Interviewer: We start from a nanobody directed at a DUF1433 domain-containing protein from Bacillus.

The target is: MKLEFDKNERVKNKEQTLVIEAKNHMEQYIKEGYQSIEQIDFSREYNIDPTGGVEVSGYLNNDRNKKFSGIYDPTNKKIGVAVVDAEEK

The starting binder is: QVQLVESGGGLVQAGGSLRLSCAASGSLSKNWIVGWYRQAPGKERELVAAINWYTGSTYYADSVKGRFTISRDNAKNTVYLQMNSLKPEDTAVYYCAARKAADTYDYWGQGTQVTVSS

The two are predicted to dock like this:
């Protein structure tokens, strides 16, 4: 049975889980909506807004000039808004 | 380079409505997100709503869903926040922010005060 350490680890794990969830949804959103996506690399930086929205960003196809950014809505389990520097399907 | 100017704030009774405008001086294009943030005294600035300038897709914080609507008018280079059913807890300085496909917003307006009296 876990104690106060587990509580603190659970908070950290919940944040990590939420960020992973956001990245997975963002990856799916990009692959489903855009052409010629070979690789998606996420920036280490992310932001969890006080209201719960998760901002993630990165670049595409090993090209630092082909960037993306989006806001994940964890309540509705979907990307609410995103910008992706690629051609739409 | 983009400059943002907010307008439309003011004093309103609870239950009332206001429409905020964010006029951009400069080109917003395919890869821009425009958002409205708010900050009450002593609180963290928080995201209220955001819109993809090109596609029109939107995001809303749970606390404002069903009451606030973000929209844009590409011809006027302007983003709006229609605020209905206002509550005293909506009292804050509202900021418009715009960013390109990047980690953070690049440009911020000066803010406009919204005060909702009970």
């Amino acid at each position: 049975m876990k104690l106060e350490f587990d509580k603190n680890e659970r908070v950290k794990n919940k944040e990590q889980t939420l960020v992973i969830e956001a990245k997975n949804h963002m990856e799916q959103y990009i692959k489903e909506g855009y052409q010629s996506i070979e690789q998606i690399d996420f920036s280490r930086e992310y932001n969890i807004d006080p209201t719960g929205g998760v901002e993630v960003s990165g670049y595409l196809n090993n090209d630092r000039n082909k960037k993306f950014s989006g806001i994940y809505d964890p309540t509705n389990k979907k990307i609410g808004v995103a910008v992706v520097d690629a051609e739409e399907k | 380079q983009v400059q943002l100017v907010e307008s439309g704030g003011g004093l309103v009774q609870a239950g009332g409505s206001l429409r905020l405008s964010c006029a951009a001086s400069g080109s917003l294009s395919k890869n821009w997100i425009v958002g409205w943030y708010r900050q009450a005294p002593g609180k963290e600035r928080e995201l209220v709503a955001a819109i993809n300038w090109y596609t029109g897709s939107t995001y809303y914080a749970d606390s404002v869903k069903g009451r606030f609507t973000i929209s844009r008018d590409n011809a006027k280079n302007t983003v709006y926040l229609q605020m209905n059913s206002l509550k005293p807890e909506d009292t804050a300085v509202y900021y418009c922010a715009a960013r390109k496909a990047a980690d953070t917003y690049d440009y911020w307006g000066q803010g406009t005060q919204v005060t909702v009296s009970s």

How does it sit?

Designer: All structures and binding effects here are computed, not measured. Numbering runs sequentially along each chain. The binder lies across the target's strands, with I33 in CDR1 on target residues V81 to V83 and Y59 in CDR2 on target I71 and its neighbours. In CDR3, R99 pairs with target E55. The framework contributes too: L47 hydrogen-bonds through backbone to target D49 and T51, and K65 pairs with target D73. This design is our first reference.

Interviewer: The first step is R99S/D103L/Y105G in CDR3. R99 also hydrogen-bonds to target S69, D103 to target S57, and Y105 has no steady partner. Does predicted binding weaken, as my colleague thinks?

Designer: Yes, the predicted loss is large. L103 rests on target E55 and G70, but the salt bridge goes, as do L47's contact with target I71 and A101's with target V83. Leaving E55 unpaired may hurt, though the edits cannot be separated.

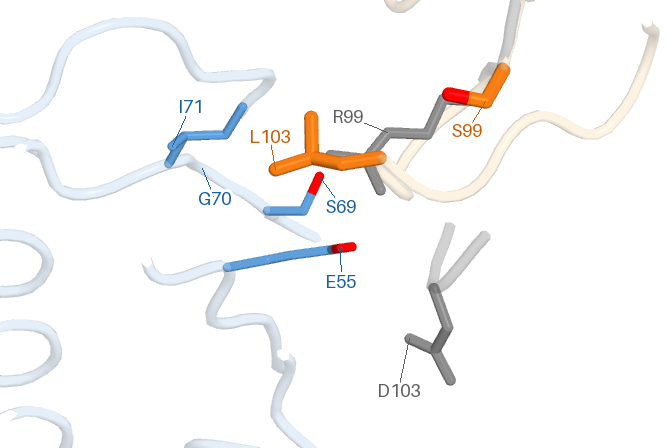
D103L and R99S near target E55 and S69, with the old binder laid onto the new pose, old side chains gray, new ones orange and target residues blue. Each close-up shows one of several predicted models, with close polar atoms joined by dashes; the text goes by what most predictions agree on, which may be fewer bonds.

Interviewer: How does S57P/Y59R/Y105P alter recognition? Binder S57 grazes target G80 and V81, Y59 covers target G53, I71, D73, G80 and V81, and Y105 is free.

Designer: Predicted recognition worsens sharply, with no reliable pose. Losing the ring could be responsible, as could prolines constraining the backbone.

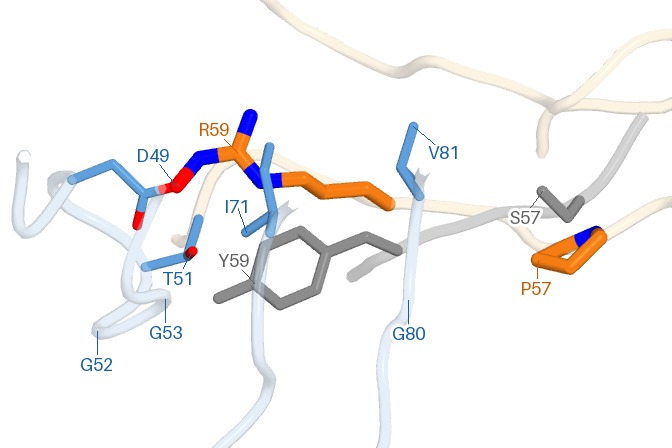
Y59R and S57P near target G53, I71 and V81.

Interviewer: What's the likely effect of N31D/N52L/Y59V? N31 skims target V83 to D85, N52 hydrogen-bonds to target A82's backbone, and Y59 fills its patch.

Designer: Likely a large loss, with no convincing placement. Valine probably covers too little of that patch, but the other edits may contribute.

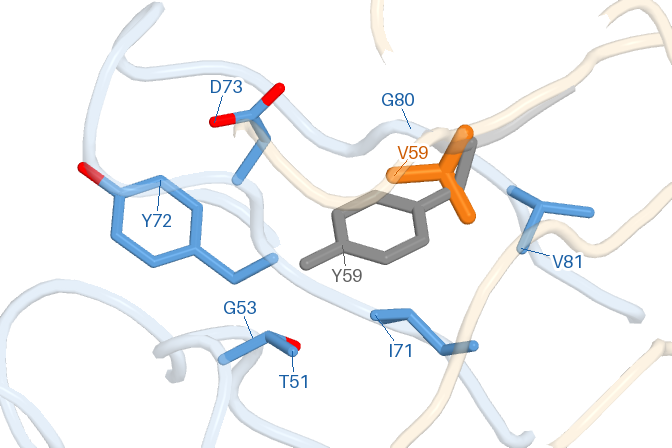
Y59V laid onto the earlier pose, near target I71 and V81.

Interviewer: True or false: R99K, changing the partner of target E55 and S69, would boost computed affinity.

Designer: True, predicted affinity rises, and this becomes the reference. Lysine keeps the E55 bridge and drops the S69 hydrogen bond. Its slimmer tip may fit better, though the contacts alone don't explain the gain.

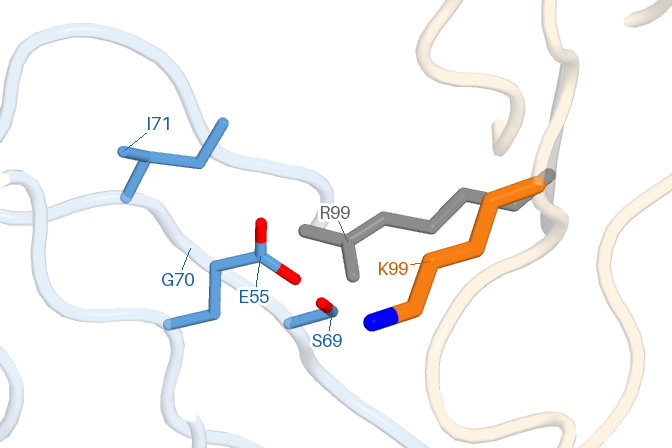
R99K beside target E55 and S69.

Interviewer: Y59W replaces the tyrosine that sits on target I71 and hydrogen-bonds to target G53's backbone. Is my colleague right to expect poorer binding?

Designer: Yes, predicted binding falls. Tryptophan touches target G53, D73, G80 and V81 but loses the hydrogen bond, and both it and binder L47 leave I71. The larger ring seems to disturb the fit.

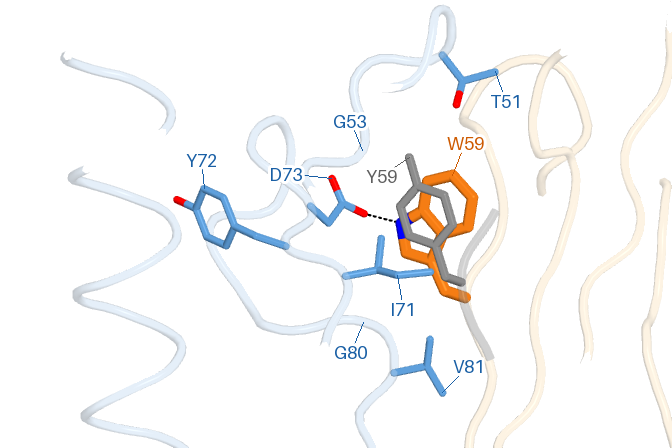
Y59W among target G53, I71 and D73.

Interviewer: What does N31Q/Y59E/A101F do to recognition? N31 is peripheral, Y59 holds its patch, and A101 touches target K67 and V83.

Designer: It is predicted to worsen greatly, leaving no trustworthy pose. Glutamate would put negative charge near target D73, one plausible cause among the edits.

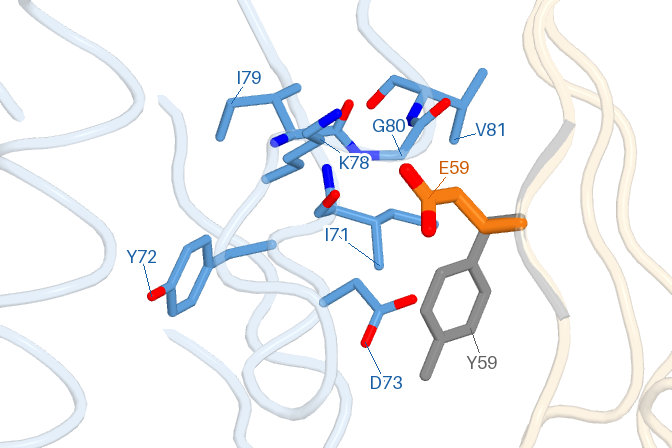
Y59E laid onto the earlier pose, near target I71 and D73.

Interviewer: What would you expect from W32Y/N52S/D106A? W32 brushes target V83, N52 bonds to target A82, and D106 has no lasting contact.

Designer: A predicted gain, so all three join K99 in the reference. Y32 still brushes V83, S52 only skims target V81 to V83, and A106 stays free. The A82 bond and A101's V83 contact disappear, so these contacts don't explain the improvement, and no edit can be singled out.

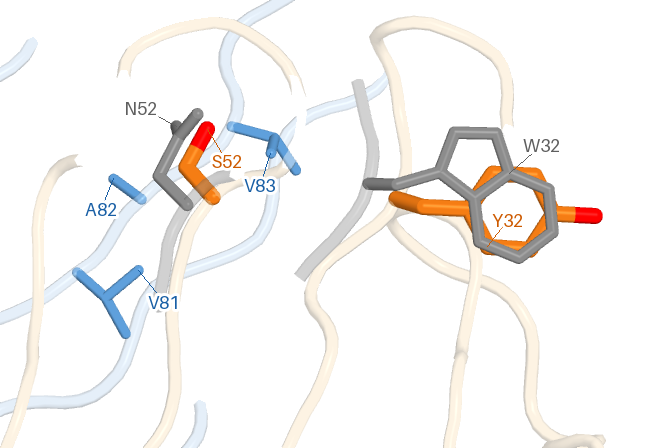
N52S and W32Y beside target V81, A82 and V83.

Interviewer: True or false: Y59Q raises predicted affinity. The tyrosine now lies against target G53, I71, D73, G80 and V81 without its hydrogen bond.

Designer: False; computed affinity drops steeply. Glutamine hydrogen-bonds to the backbone of G80 and V81 but loses G53 and D73. Those bonds apparently cannot replace a ring's broad face.

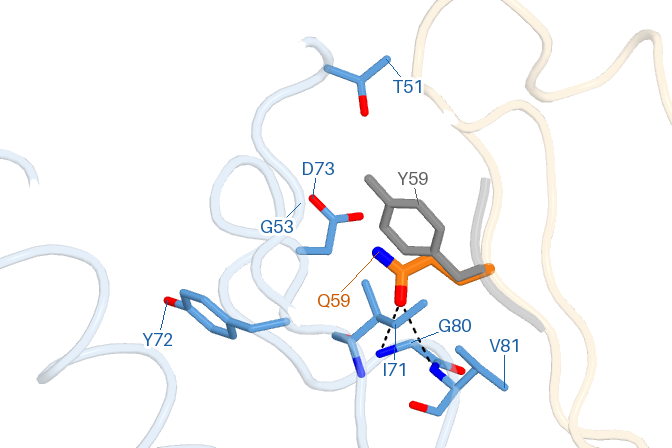
Y59Q near target I71, G80 and V81.

Interviewer: My colleague expects weaker binding from I33V/K99R/A101M. I33 contacts target S69 and V81 to V83, K99 pairs with target E55, and A101 meets target K67 and F68. Do you agree?

Designer: Yes, it is predicted to be much weaker, with no dependable pose. Arginine allowed a pose earlier, so I suspect reduced packing at 33 or crowding at 101.

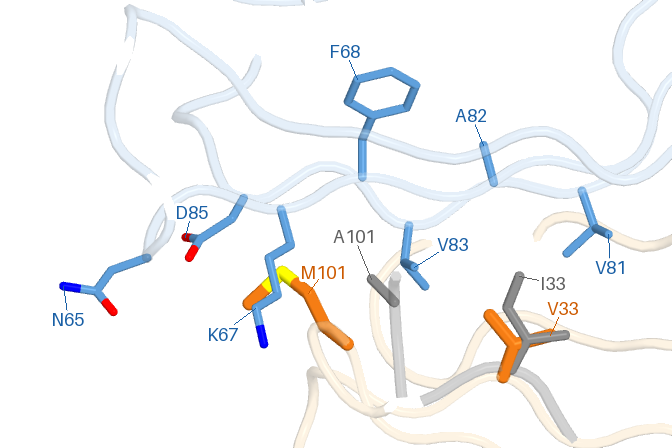
A101M and I33V laid onto the earlier pose, near target K67, F68 and V83.

Interviewer: How does I51N change recognition? This CDR2 isoleucine hardly reaches target V81.

Designer: Modelled recognition deteriorates badly, and the pose becomes uncertain. So little contact doesn't explain that. This position usually faces the nanobody's core, so a polar residue may unsettle CDR2.

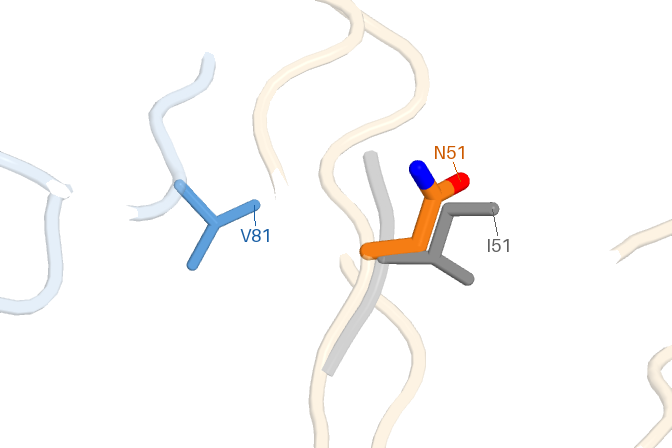
I51N laid onto the earlier pose, near target V81.

Interviewer: What's the likely result of A50L/S57Y/Y59I? A50 skims target I71 and V81, binder S57 skims target G80 to A82, and Y59 covers its usual patch.

Designer: Likely a heavy loss, without a credible pose. Two small residues grow while the ring goes, and either crowding or lost coverage could be responsible.

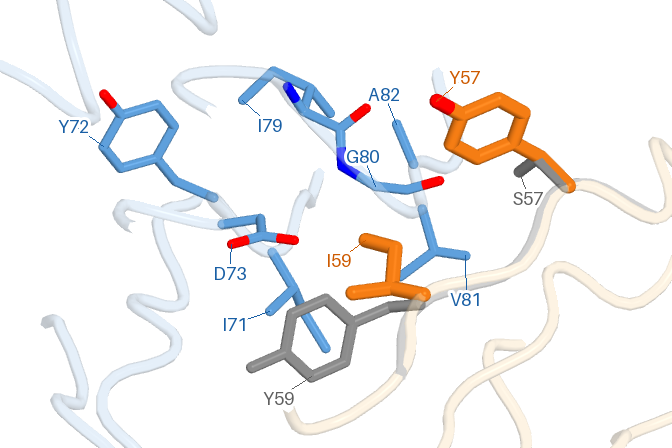
Y59I and S57Y laid onto the earlier pose, near target I71, G80 and V81.

Interviewer: True or false: Y59F, removing the hydroxyl from the ring on target I71, boosts modelled affinity.

Designer: False; predicted affinity stays about level, and the reference keeps tyrosine. Phenylalanine touches the same target residues, and A101 regains target V83. The ring evidently matters more than its hydroxyl.

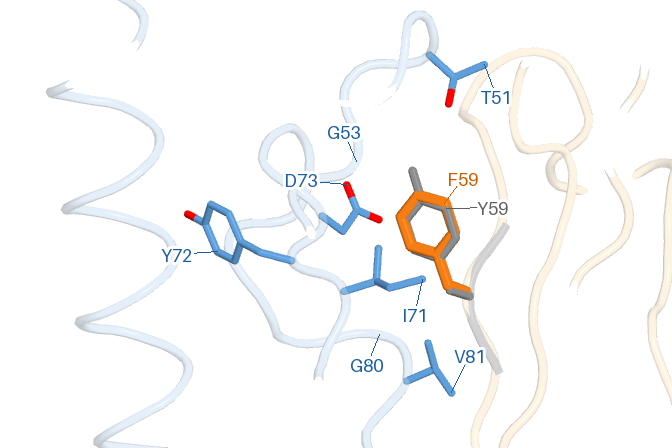
Y59F among target G53, I71 and V81.

Interviewer: Is N31D/Y59F/A102F predicted to bind more poorly, as my colleague suspects? N31 grazes target V83 and D85, and Y59 covers its patch. A102 touches target K67 and the target's own Y59, with a backbone hydrogen bond to target S69.

Designer: Yes, far more poorly in the prediction. F102 adds target S43 and S57 but loses the S69 bond, while A101 trades target K67 and F68 for V83. Y59F alone is about neutral, which points to bulk shifting CDR3, or to D31, which no longer reaches the like-charged D85.

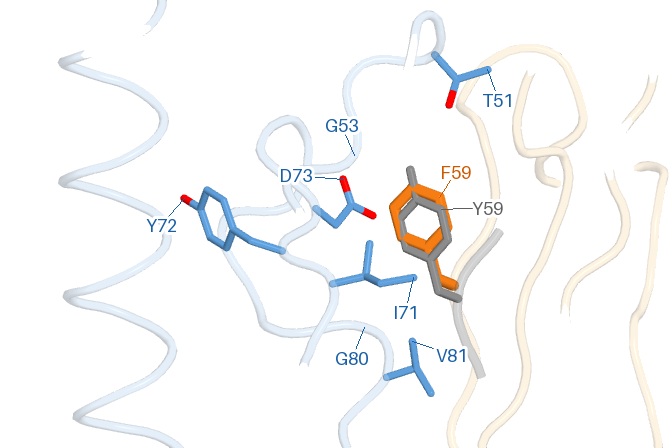
Y59F near target I71, G80 and V81.

Interviewer: How is recognition affected by I51R/S57Y/A102Y? I51 and binder S57 lightly touch target V81, and A102 bonds to target S69.

Designer: It is predicted to suffer greatly, with no settled pose. A charge at the probably buried position 51 could do that, as could either added ring.

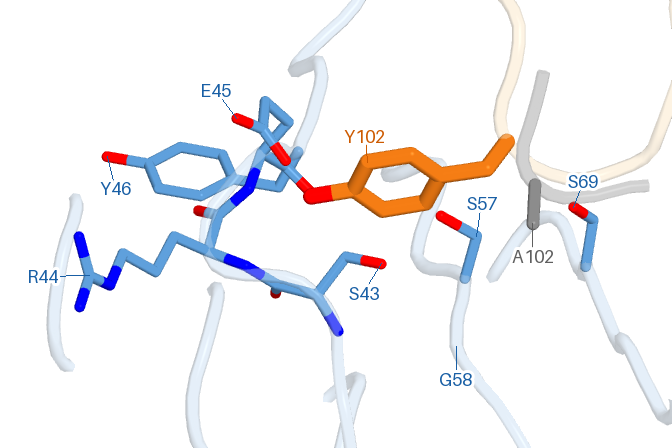
A102Y laid onto the earlier pose, near target S43, S57 and S69.

Interviewer: What's likely with Y32V/S52W/S57F? All three binder residues make only glancing contact along target G80 to V83.

Designer: Likely a major loss, and no pose is well supported. There may be no room for rings against that strand, though Y32V could contribute.

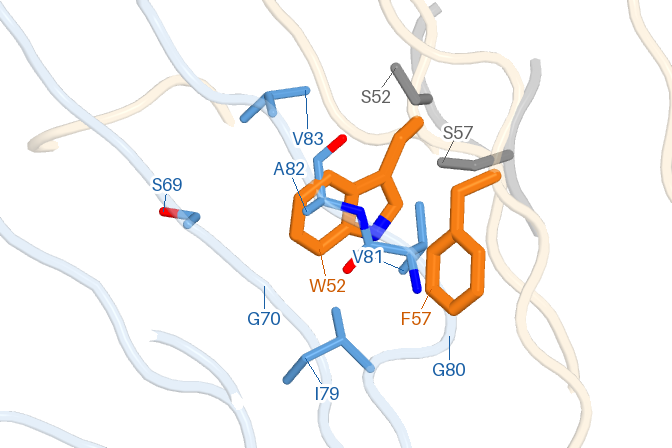
S52W and S57F laid onto the earlier pose, near target G80 to V83.

Interviewer: True or false: S52I improves predicted affinity, replacing the serine that skims target V81 to V83.

Designer: False; expected affinity falls sharply, with no reliable pose. Variants with leucine or tryptophan here also lose theirs, suggesting this position needs something small or polar.

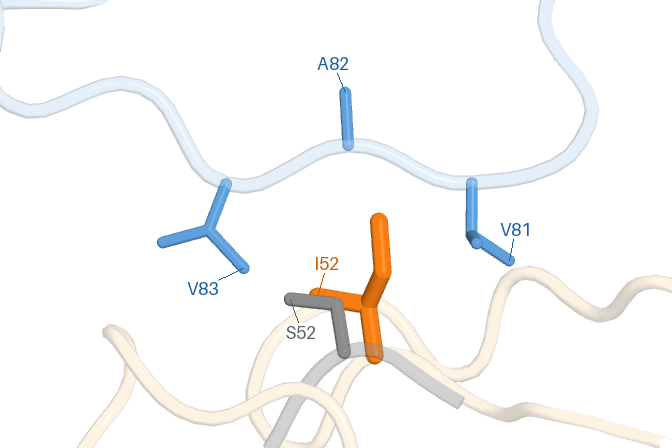
S52I beside target V81, A82 and V83.

Interviewer: Which design comes out best?

Designer: The one carrying W32Y/N52S/R99K/D106A, predicted to bind far better than the start, with a confidently modelled interface.

Its sequence is: QVQLVESGGGLVQAGGSLRLSCAASGSLSKNYIVGWYRQAPGKERELVAAISWYTGSTYYADSVKGRFTISRDNAKNTVYLQMNSLKPEDTAVYYCAAKKAADTYAYWGQGTQVTVSS

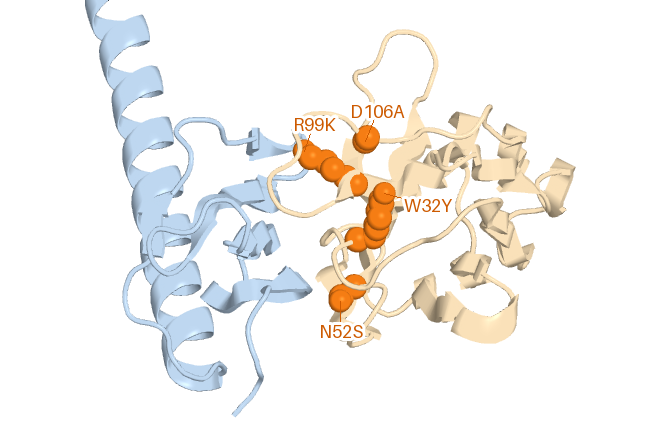
The whole final complex, with the target pale blue, the binder pale orange and side chains that differ from the start as orange spheres.

Interviewer: What does this target want from a binder?

Designer: The predictions favor tyrosine or phenylalanine at binder position 59, over target I71, G80 and V81, flanked by hydrophobic I33 and L47. They favor lysine at 99 against target E55, and the best design also pairs K65 with target D73 and D103 with target K67. Isoleucine suits 51 and serine suits 52. Small residues look safest at 50, 57, 101 and 102, though that evidence comes from combined edits. The predictions disfavor tryptophan or non-aromatic residues at 59, polar residues at 51, and bulky hydrophobic ones at 52.